# Mutating an antibody Fv against a DUF2283 protein

One strand glutamate of the target, a bacterial DUF2283 domain-containing protein, met the starting antibody in three ways: a salt bridge, a hydrogen bond and aromatic packing. Every structure here was modeled, and every binding outcome is a prediction from those models, not a measurement.

Target: MQITYDREVDALYIRFLKATVTTREVAEGIAVDYAADGRVAGIEILDANKRLKDLEVLRHVVFEETGPDTSTPT

Starting Fv: VH: EVQLVESGGGVVQPGGSLRLSCVASGFFFRYHHMNWVRQAPGKGLEWVAFVMLKGVKTYYAESVRGRFTISRDDSKNTVFLQMDSLRPEDTAIYYCAKDQWGAAARPRGFQLDHWGQGTLVTVSS VL: QSALTQPASVSGSPGQSITISCTGTSSDVENLDYASWYRQHPGEAPKAIIFDVSVRPSGISNRFSGSKFGNTASLTISGLQAEDEADYYCAAVTSSNQLLFGGGTKVTVL

Backbone model:
């Protein structure tokens, strides 16, 4: 996964896979890039400073696997 | 269906001006960079100009820098090419072309996935 | 001279494979990692065939493939058909944010 921010455009891009894409807006200033097979290739956020209000979130990325642990019933 | 429709071509004398328009439909225009590419009669393709989404950056071929201005109006899904101080060597079919990539997808820009049918500009006395 | 060099013409018989080369000839075109290819039938607008060296846009036959070795990008057309007769242009981006097209290659199907 690659996250890029373009200061000149004020646009954020999250890339999940390298493919040719079709871009579809899902909300104002937020679009999803789909690969030909329908997988999500990326997410585009325009006017990122306004929409995220604090780009500091890009400095604190945490990945956690959550959900019920079904391996040890009580 | 992605469609790009150029207009504004015509015959003009050297030193004259023309403004080309390209109306886009079938995609979310404001998420994509846009380009103009020209082809002189019997010649190959020559890139002319690039406009980034939101119009923040523009790039020009050296042959047109200072004479041509690319711009966009996202509310009308339209790209413009203002051509001033026209010369005979500017005679060509001018194509509008959509970039596959938009927002922050550098350096992958200039991947021209859809092209219009072009508009003819003739510069002659 | 063009900074991207293509052969002026390439020909082949139906069913054969042909390859079109595209070689960068200046320091400004040192890296063809984002090379693209466009096909143009007579009287028509160009159509994208290959992006990013080897990625086919939707609707492009798998008979078209792209590759890169060093400073040369290649377009290969397998199973050559009459409809493949067209002009083919490679393109690359310079370090100064210029898009350059090669001079074009006329493909003839014998």
């Amino acid at each position: 996964m690659q996250i890029t921010y373009d200061r000149e455009v004020d646009a954020l891009y999250i890339r999940f896979l390298k493919a040719t894409v079709t871009t579809r807006e899902v909300a104002e200033g937020i679009a999803v890039d789909y690969a030909a097979d329908g997988r999500v290739a990326g997410i585009e956020i325009l006017d990122a400073n306004k929409r995220l209000k604090d780009l500091e979130v890009l400095r604190h990325v945490v990945f956690e696997e959550t959900g019920p642990d079904t391996s040890t019933p009580t | 269906e992605v469609q790009l429709v150029e207009s504004g071509g015509g015959v003009v004398q050297p030193g004259g001006s023309l403004r080309l328009s390209c109306v886009a439909s079938g995609f979310f225009f404001r998420y994509h960079h846009m380009n103009w590419v020209r082809q002189a009669p019997g010649k190959g393709l020559e890139w002319v100009a690039f406009v980034m989404l939101k119009g923040v950056k523009t790039y020009y071929a050296e042959s047109v820098r200072g004479r041509f201005t690319i711009s966009r109006d996202d509310s009308k899904n339209t790209v413009f090419l203002q051509m001033d101080s026209l010369r005979p060597e500017d005679t060509a079919i001018y194509y509008c072309a959509k970039d596959q990539w938009g927002a922050a997808a550098r350096p992958r820009g200039f991947q021209l996935d859809h092209w219009g049918q072009g508009t003819l500009v003739t510069v002659s006395s | 001279q063009s900074a991207l060099t293509q052969p002026a013409s390439v020909s082949g018989s139906p069913g054969q494979s042909i390859t079109i080369s595209c070689t960068g000839t200046s320091s400004d075109v040192e890296n063809l990692d984002y090379a693209s290819w466009y096909r143009q039938h007579p009287g028509e607008a160009p159509k994208a065939i290959i992006f990013d060296v080897s990625v086919r846009p939707s609707g492009i036959s798998n008979r078209f493939s792209g590759s890169k070795f060093g400073n040369t990008a290649s377009l290969t057309i397998s199973g050559l058909q009459a409809e493949d007769e067209a002009d083919y242009y490679c393109a690359a981006v310079t370090s100064s944010n210029q898009l350059l097209f090669g001079g074009g290659t006329k493909v003839t199907v014998l």

H: and L: mark the antibody's heavy and light chains, and unprefixed residues belong to the target. Numbering is sequential along each chain.

That glutamate, E25, faced CDR-H1. CDR-H2 met E8, V9 and D47, CDR-H3 reached Y13, V21 and E44, and the light chain touched K18 and T20. Each variant was compared with its parent, the best design so far, and only favored variants were carried forward.

## H:F28Y and H:R30K

Predicted binding was essentially unchanged. Tyrosine lay against R24 and E25 as phenylalanine had. Lysine kept the E25 salt bridge without the arginine's proximity to positively charged R51.

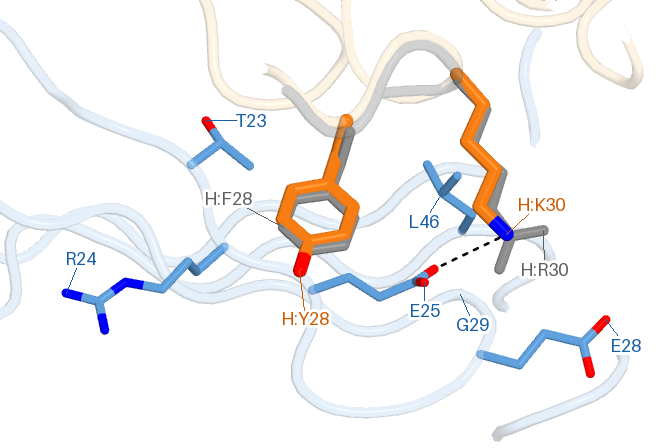
H:F28Y and H:R30K near R24 and E25, with old side chains gray, new ones orange and target residues blue. The close-ups each come from a single predicted structure, whose polar contacts are dashed; the discussion ignores those that don't recur across predictions.

## H:F28Y, H:R30K and H:P107R

This set also left predicted binding about the same. The CDR-H1 contacts matched the previous variant's, and neither proline nor arginine at H:107 engaged the target steadily.

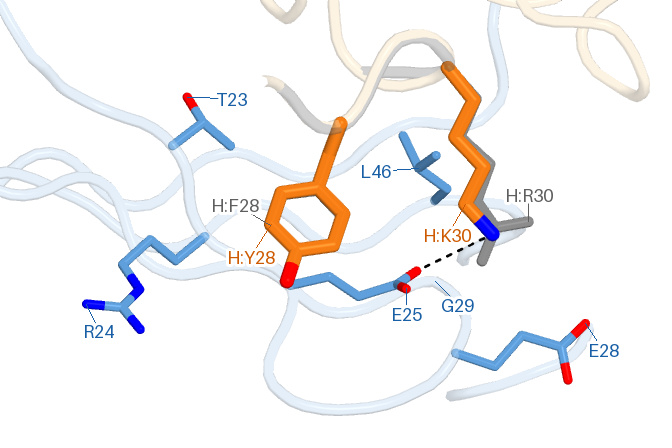
H:F28Y and H:R30K beside R24, E25 and E28.

## H:Y31I and H:W101L

The calculation disfavored this pair. H:Y31 had nestled among T23, A31 and L46, hydrogen-bonding to E25 and the G29 and I30 backbone, while H:W101 had covered Y13 and V21. Isoleucine cannot make those hydrogen bonds, a plausible cost, but no reliable pose emerged.

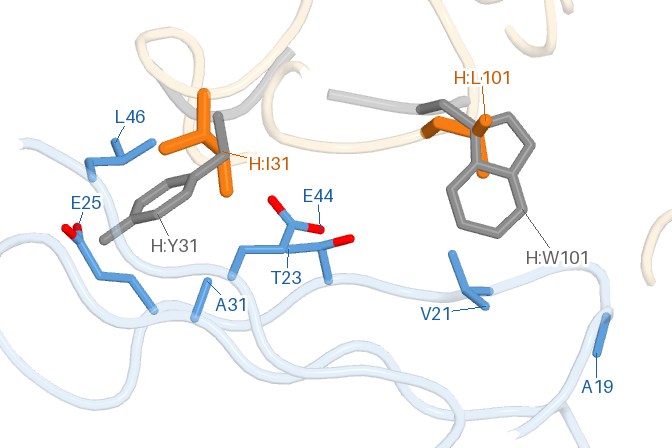
H:Y31I and H:W101L with V21, E25 and L46.

## H:R30N, H:Y31G and H:A103L

Predicted binding was reduced. The mutations removed a charge partner for E25, deleted the tyrosine ring and added bulk beside E44. Any could have contributed, and the pose was too uncertain to interpret.

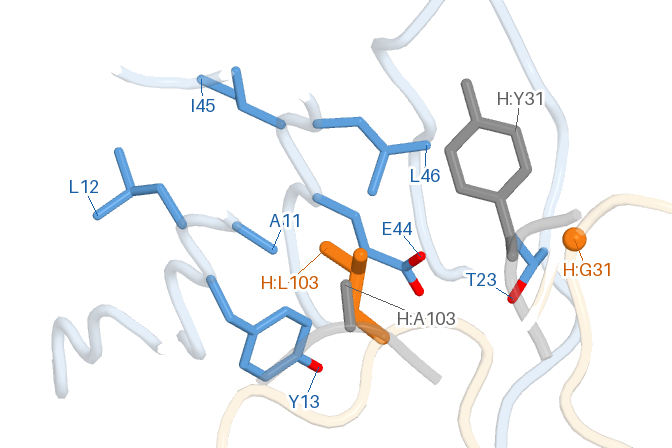
H:Y31G and H:A103L near Y13, E44 and L46.

## H:M52Q, H:K57R and H:P107E

Predicted binding improved, and this variant became the parent. In CDR-H2, glutamine kept methionine's contact with V9 and added a hydrogen bond to D6. Arginine formed salt bridges with both D6 and E8, where lysine had reached only E8. H:E107 made no steady contact, so engaging D6 seemed the likeliest explanation, though no mutation was isolated.

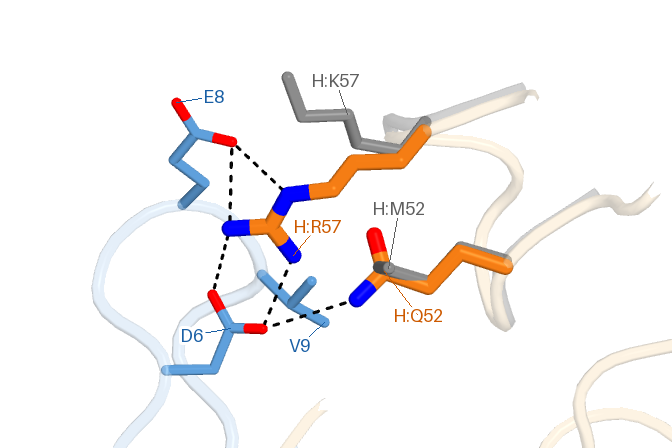
H:M52Q and H:K57R with D6, E8 and V9.

## H:F28K and H:Y31M

The pair was computed to be unfavorable. Lysine gained a salt bridge to E25 but left R24. Methionine retained only the A31 and L46 contacts and none of tyrosine's hydrogen bonds, while CDR-H3 lost contacts with V21. The new charge pair apparently could not compensate.

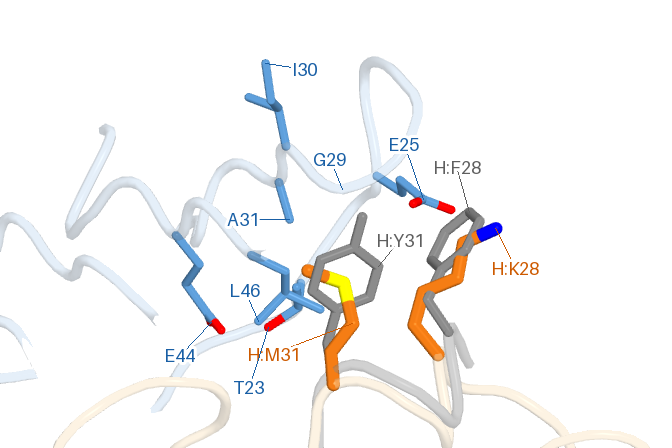
H:F28K and H:Y31M near E25, A31 and L46.

## H:R30K and H:L53I

The calculation favored these mutations, and both were kept. Arginine had paired with E25 and E28 but sat near R51, whereas lysine paired with E25 alone. Isoleucine touched V9 as leucine had. Less charge repulsion may have helped, but H:R30K had brought no gain alongside H:F28Y, so credit remained uncertain.

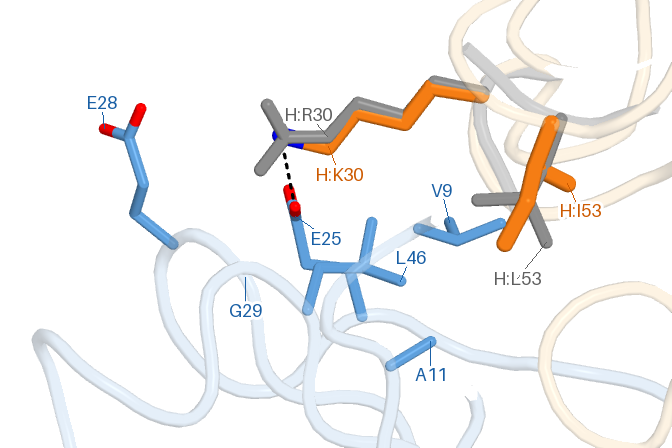
H:R30K and H:L53I with V9, E25 and E28.

## H:K30Q, H:K54P and L:D52Y

Predicted binding was sharply reduced. Replacing the lysines removed salt bridges to E25 and D47, and the antibody adopted a different pose, with L:52 against T22 instead of K18. Those positive charges may have helped orient it on this acidic surface.

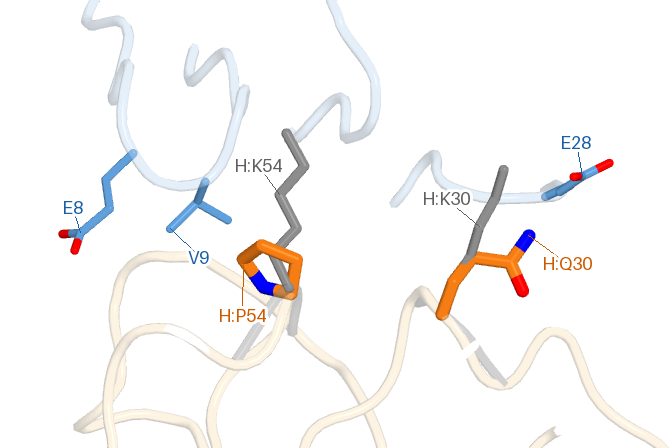
H:K30Q and H:K54P near E8, V9 and E28, with the parent overlaid on the new pose.

## H:F28L, H:Y31G and H:G102Q

This variant was strongly disfavored by the calculation. It removed both aromatic rings contacting E25 and added a side chain where glycine had grazed E44. Lost CDR-H1 packing was a plausible cause, but the model gave no dependable pose.

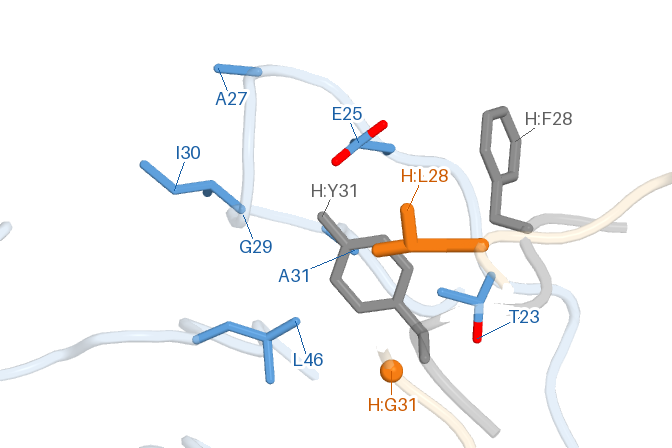
H:F28L and H:Y31G with T23, E25 and L46.

## H:V56L and L:P57Y

These mutations reduced predicted binding. Leucine kept valine's contacts with E8 and V9, and L:57 stayed marginal to T20. Elsewhere H:R108 gained contact with R15 while H:Q100 lost T20, an exchange that did not clearly explain the result.

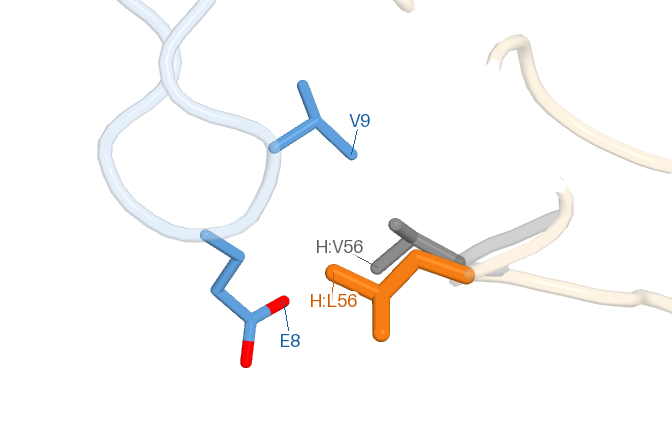
H:V56L beside E8 and V9.

## H:F28L and L:F51Y

The pair was computed to be highly unfavorable. Leucine added T23 to the R24 and E25 contacts, and the framework tyrosine settled against T20. However, H:Y31 lost its packing with T23 and I30, and H:Q100 lost its hydrogen bond to the V21 backbone. The local gains may have displaced more useful contacts.

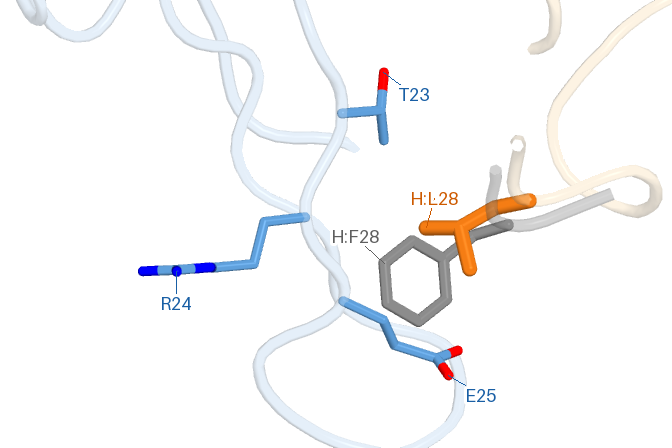
H:F28L with T23, R24 and E25.

## H:R57K, H:T58K and H:E107R

The calculation disfavored this set. Lysine at H:57 held E8 but lost D6, consistent with arginine's broader head spanning two carboxylates. H:58 and H:107 had no steady contact before or after, though their charges could still have mattered.

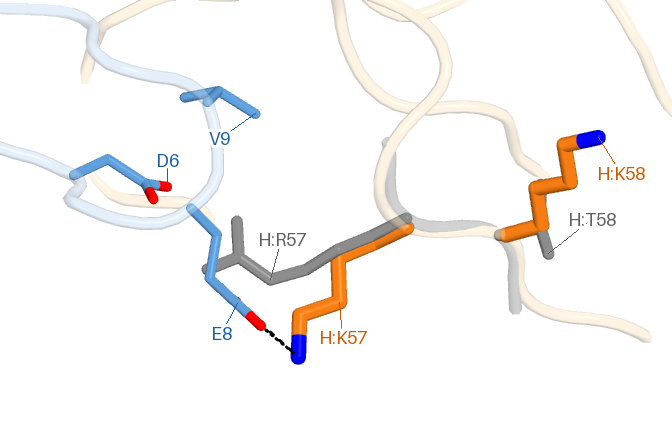
H:R57K and H:T58K near D6, E8 and V9.

## H:G102R and L:D52G

Predicted binding was reduced. Arginine only brushed E44, as glycine had, and L:52 lost K18. The pose shifted, giving CDR-H1 new contacts with E28 and D47 but costing it packing with T23 and R24 and the E25 salt bridge.

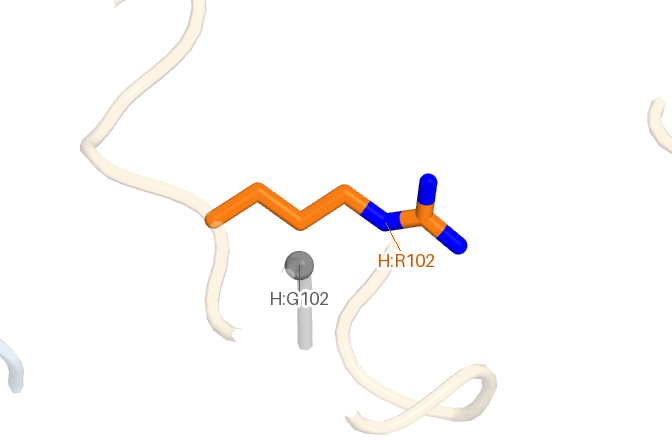
H:G102R, with no target residue close enough to draw.

## H:F28L and H:Y31R

The calculation strongly disfavored this pair. Leucine again reached T23. Arginine formed salt bridges with E25 and E44 but lost tyrosine's contacts with T23 and I30, and CDR-H3 lost hydrogen bonds to V21 and E44. Complementary charge did not rescue the variant, although H:F28L may have shared the blame.

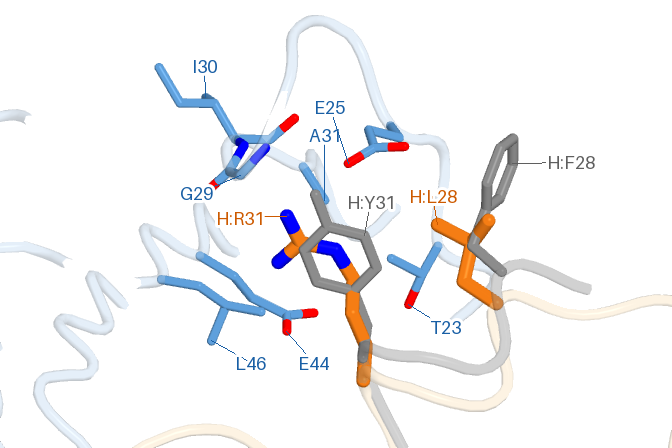
H:F28L and H:Y31R with E25, I30 and E44.

## H:T58K and L:F51P

Predicted binding improved, making this the new parent. Neither new residue touched the target steadily, but L:V55 gained contact with A36. Removing the framework ring, which had only skimmed T20, may have let the light chain resettle, though the contacts offered little evidence.

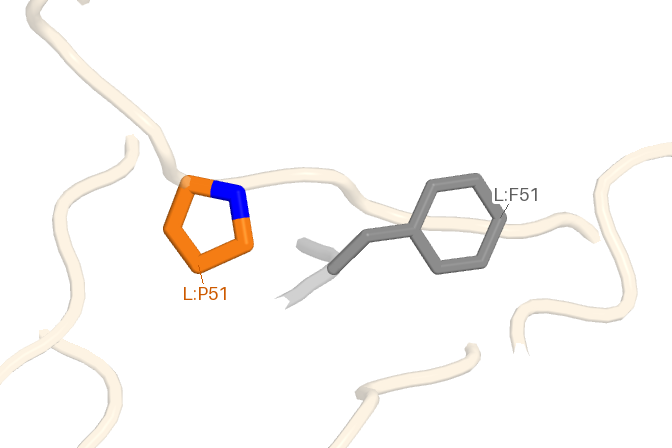
L:F51P, with the parent overlaid on the new pose and no target residue close enough to draw.

## H:F28Y and H:R57K

The combination was computed to be unfavorable. Tyrosine preserved the R24 and E25 packing, while lysine again gave up D6. Since H:F28Y had appeared in two neutral variants, the missing salt bridge was the likelier cause.

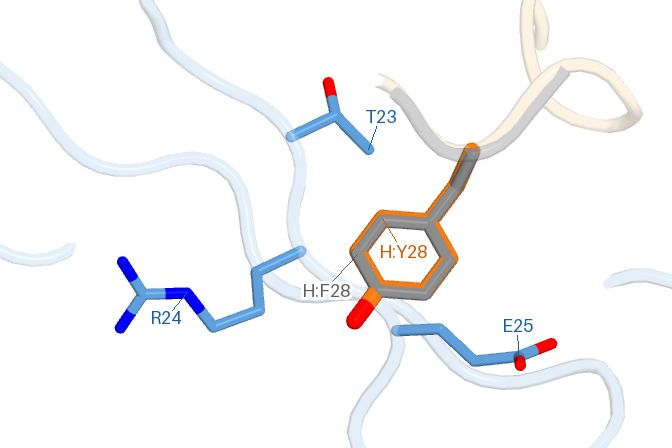
H:F28Y beside T23, R24 and E25.

## H:G102S, H:A103H and H:A104I

Predicted binding was greatly reduced. Serine remained marginal to E44, histidine kept the backbone hydrogen bond to E44 but lost its packing there, and isoleucine lost Y13. H:Y31 and H:W101 also shed contacts. This stretch of CDR-H3 probably needed small residues to lie close to the target's strands.

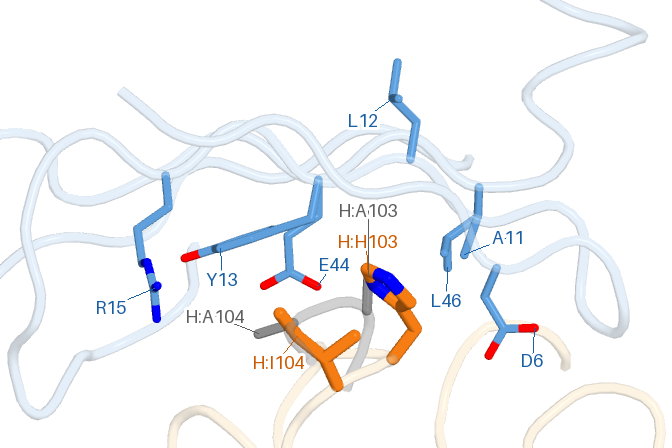
H:A103H and H:A104I near Y13, R15 and E44.

## H:W101G, H:A105L and L:A35V

The calculation favored this variant, and all three mutations were kept. Glycine gave up tryptophan's V21 contact, leucine grazed D6 instead of T4 and R15, and L:35 still made no steady contact. The gains lay elsewhere: H:Y31 reached E44, H:E107 rested against Y13, and H:R108 hydrogen-bonded to Y13. Removing the bulky ring may have let CDR-H3 rearrange, but the three effects were not separated.

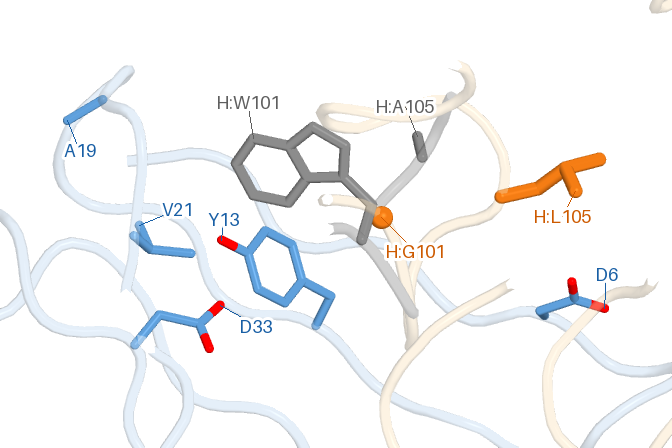
H:W101G and H:A105L with D6, Y13 and V21.

## The resulting design

The last variant was the best overall, with predicted binding greatly improved over the start and a confidently modeled interface. It carried H:R30K, H:M52Q, H:L53I, H:K57R, H:T58K, H:W101G, H:A105L, H:P107E, L:A35V and L:F51P.

Final Fv: VH: EVQLVESGGGVVQPGGSLRLSCVASGFFFKYHHMNWVRQAPGKGLEWVAFVQIKGVRKYYAESVRGRFTISRDDSKNTVFLQMDSLRPEDTAIYYCAKDQGGAALRERGFQLDHWGQGTLVTVSS VL: QSALTQPASVSGSPGQSITISCTGTSSDVENLDYVSWYRQHPGEAPKAIIPDVSVRPSGISNRFSGSKFGNTASLTISGLQAEDEADYYCAAVTSSNQLLFGGGTKVTVL

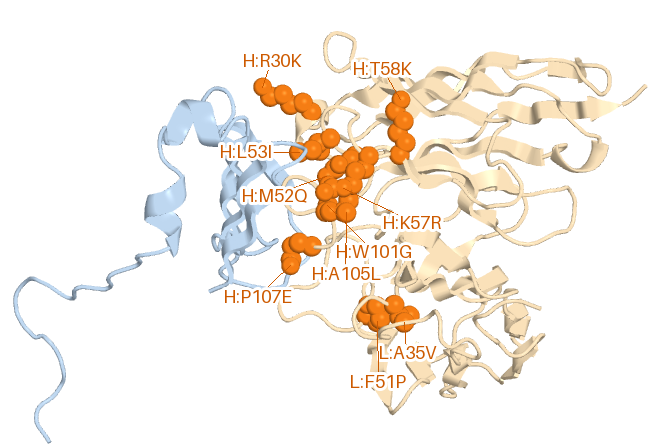
The final complex, with the target pale blue, the antibody pale orange and mutated side chains as orange spheres.

## What this target wants

Around E25, the predictions favored an aromatic ring at H:28, lysine at H:30 and tyrosine at H:31, which combined broad packing with hydrogen bonds to the target backbone. In CDR-H2 they favored partners for acidic residues: glutamine at H:52 for D6, lysine at H:54 for D47, and arginine at H:57 spanning D6 and E8, with H:V56 against V9.

In CDR-H3, the favored design kept H:Q100 on the V21 backbone and small alanines at H:103 and H:104 against Y13. H:E107 and H:R108 paired with R15 and D33, respectively, and tryptophan at H:101 was dispensable in that setting. The light chain contributed L:V55, lying against A35, A36 and D37.

The calculations argued against replacing H:Y31, placing leucine at H:28, removing the H:30 and H:54 charges together, returning H:57 to lysine, or enlarging H:102 through H:104, although each was tested only alongside other mutations.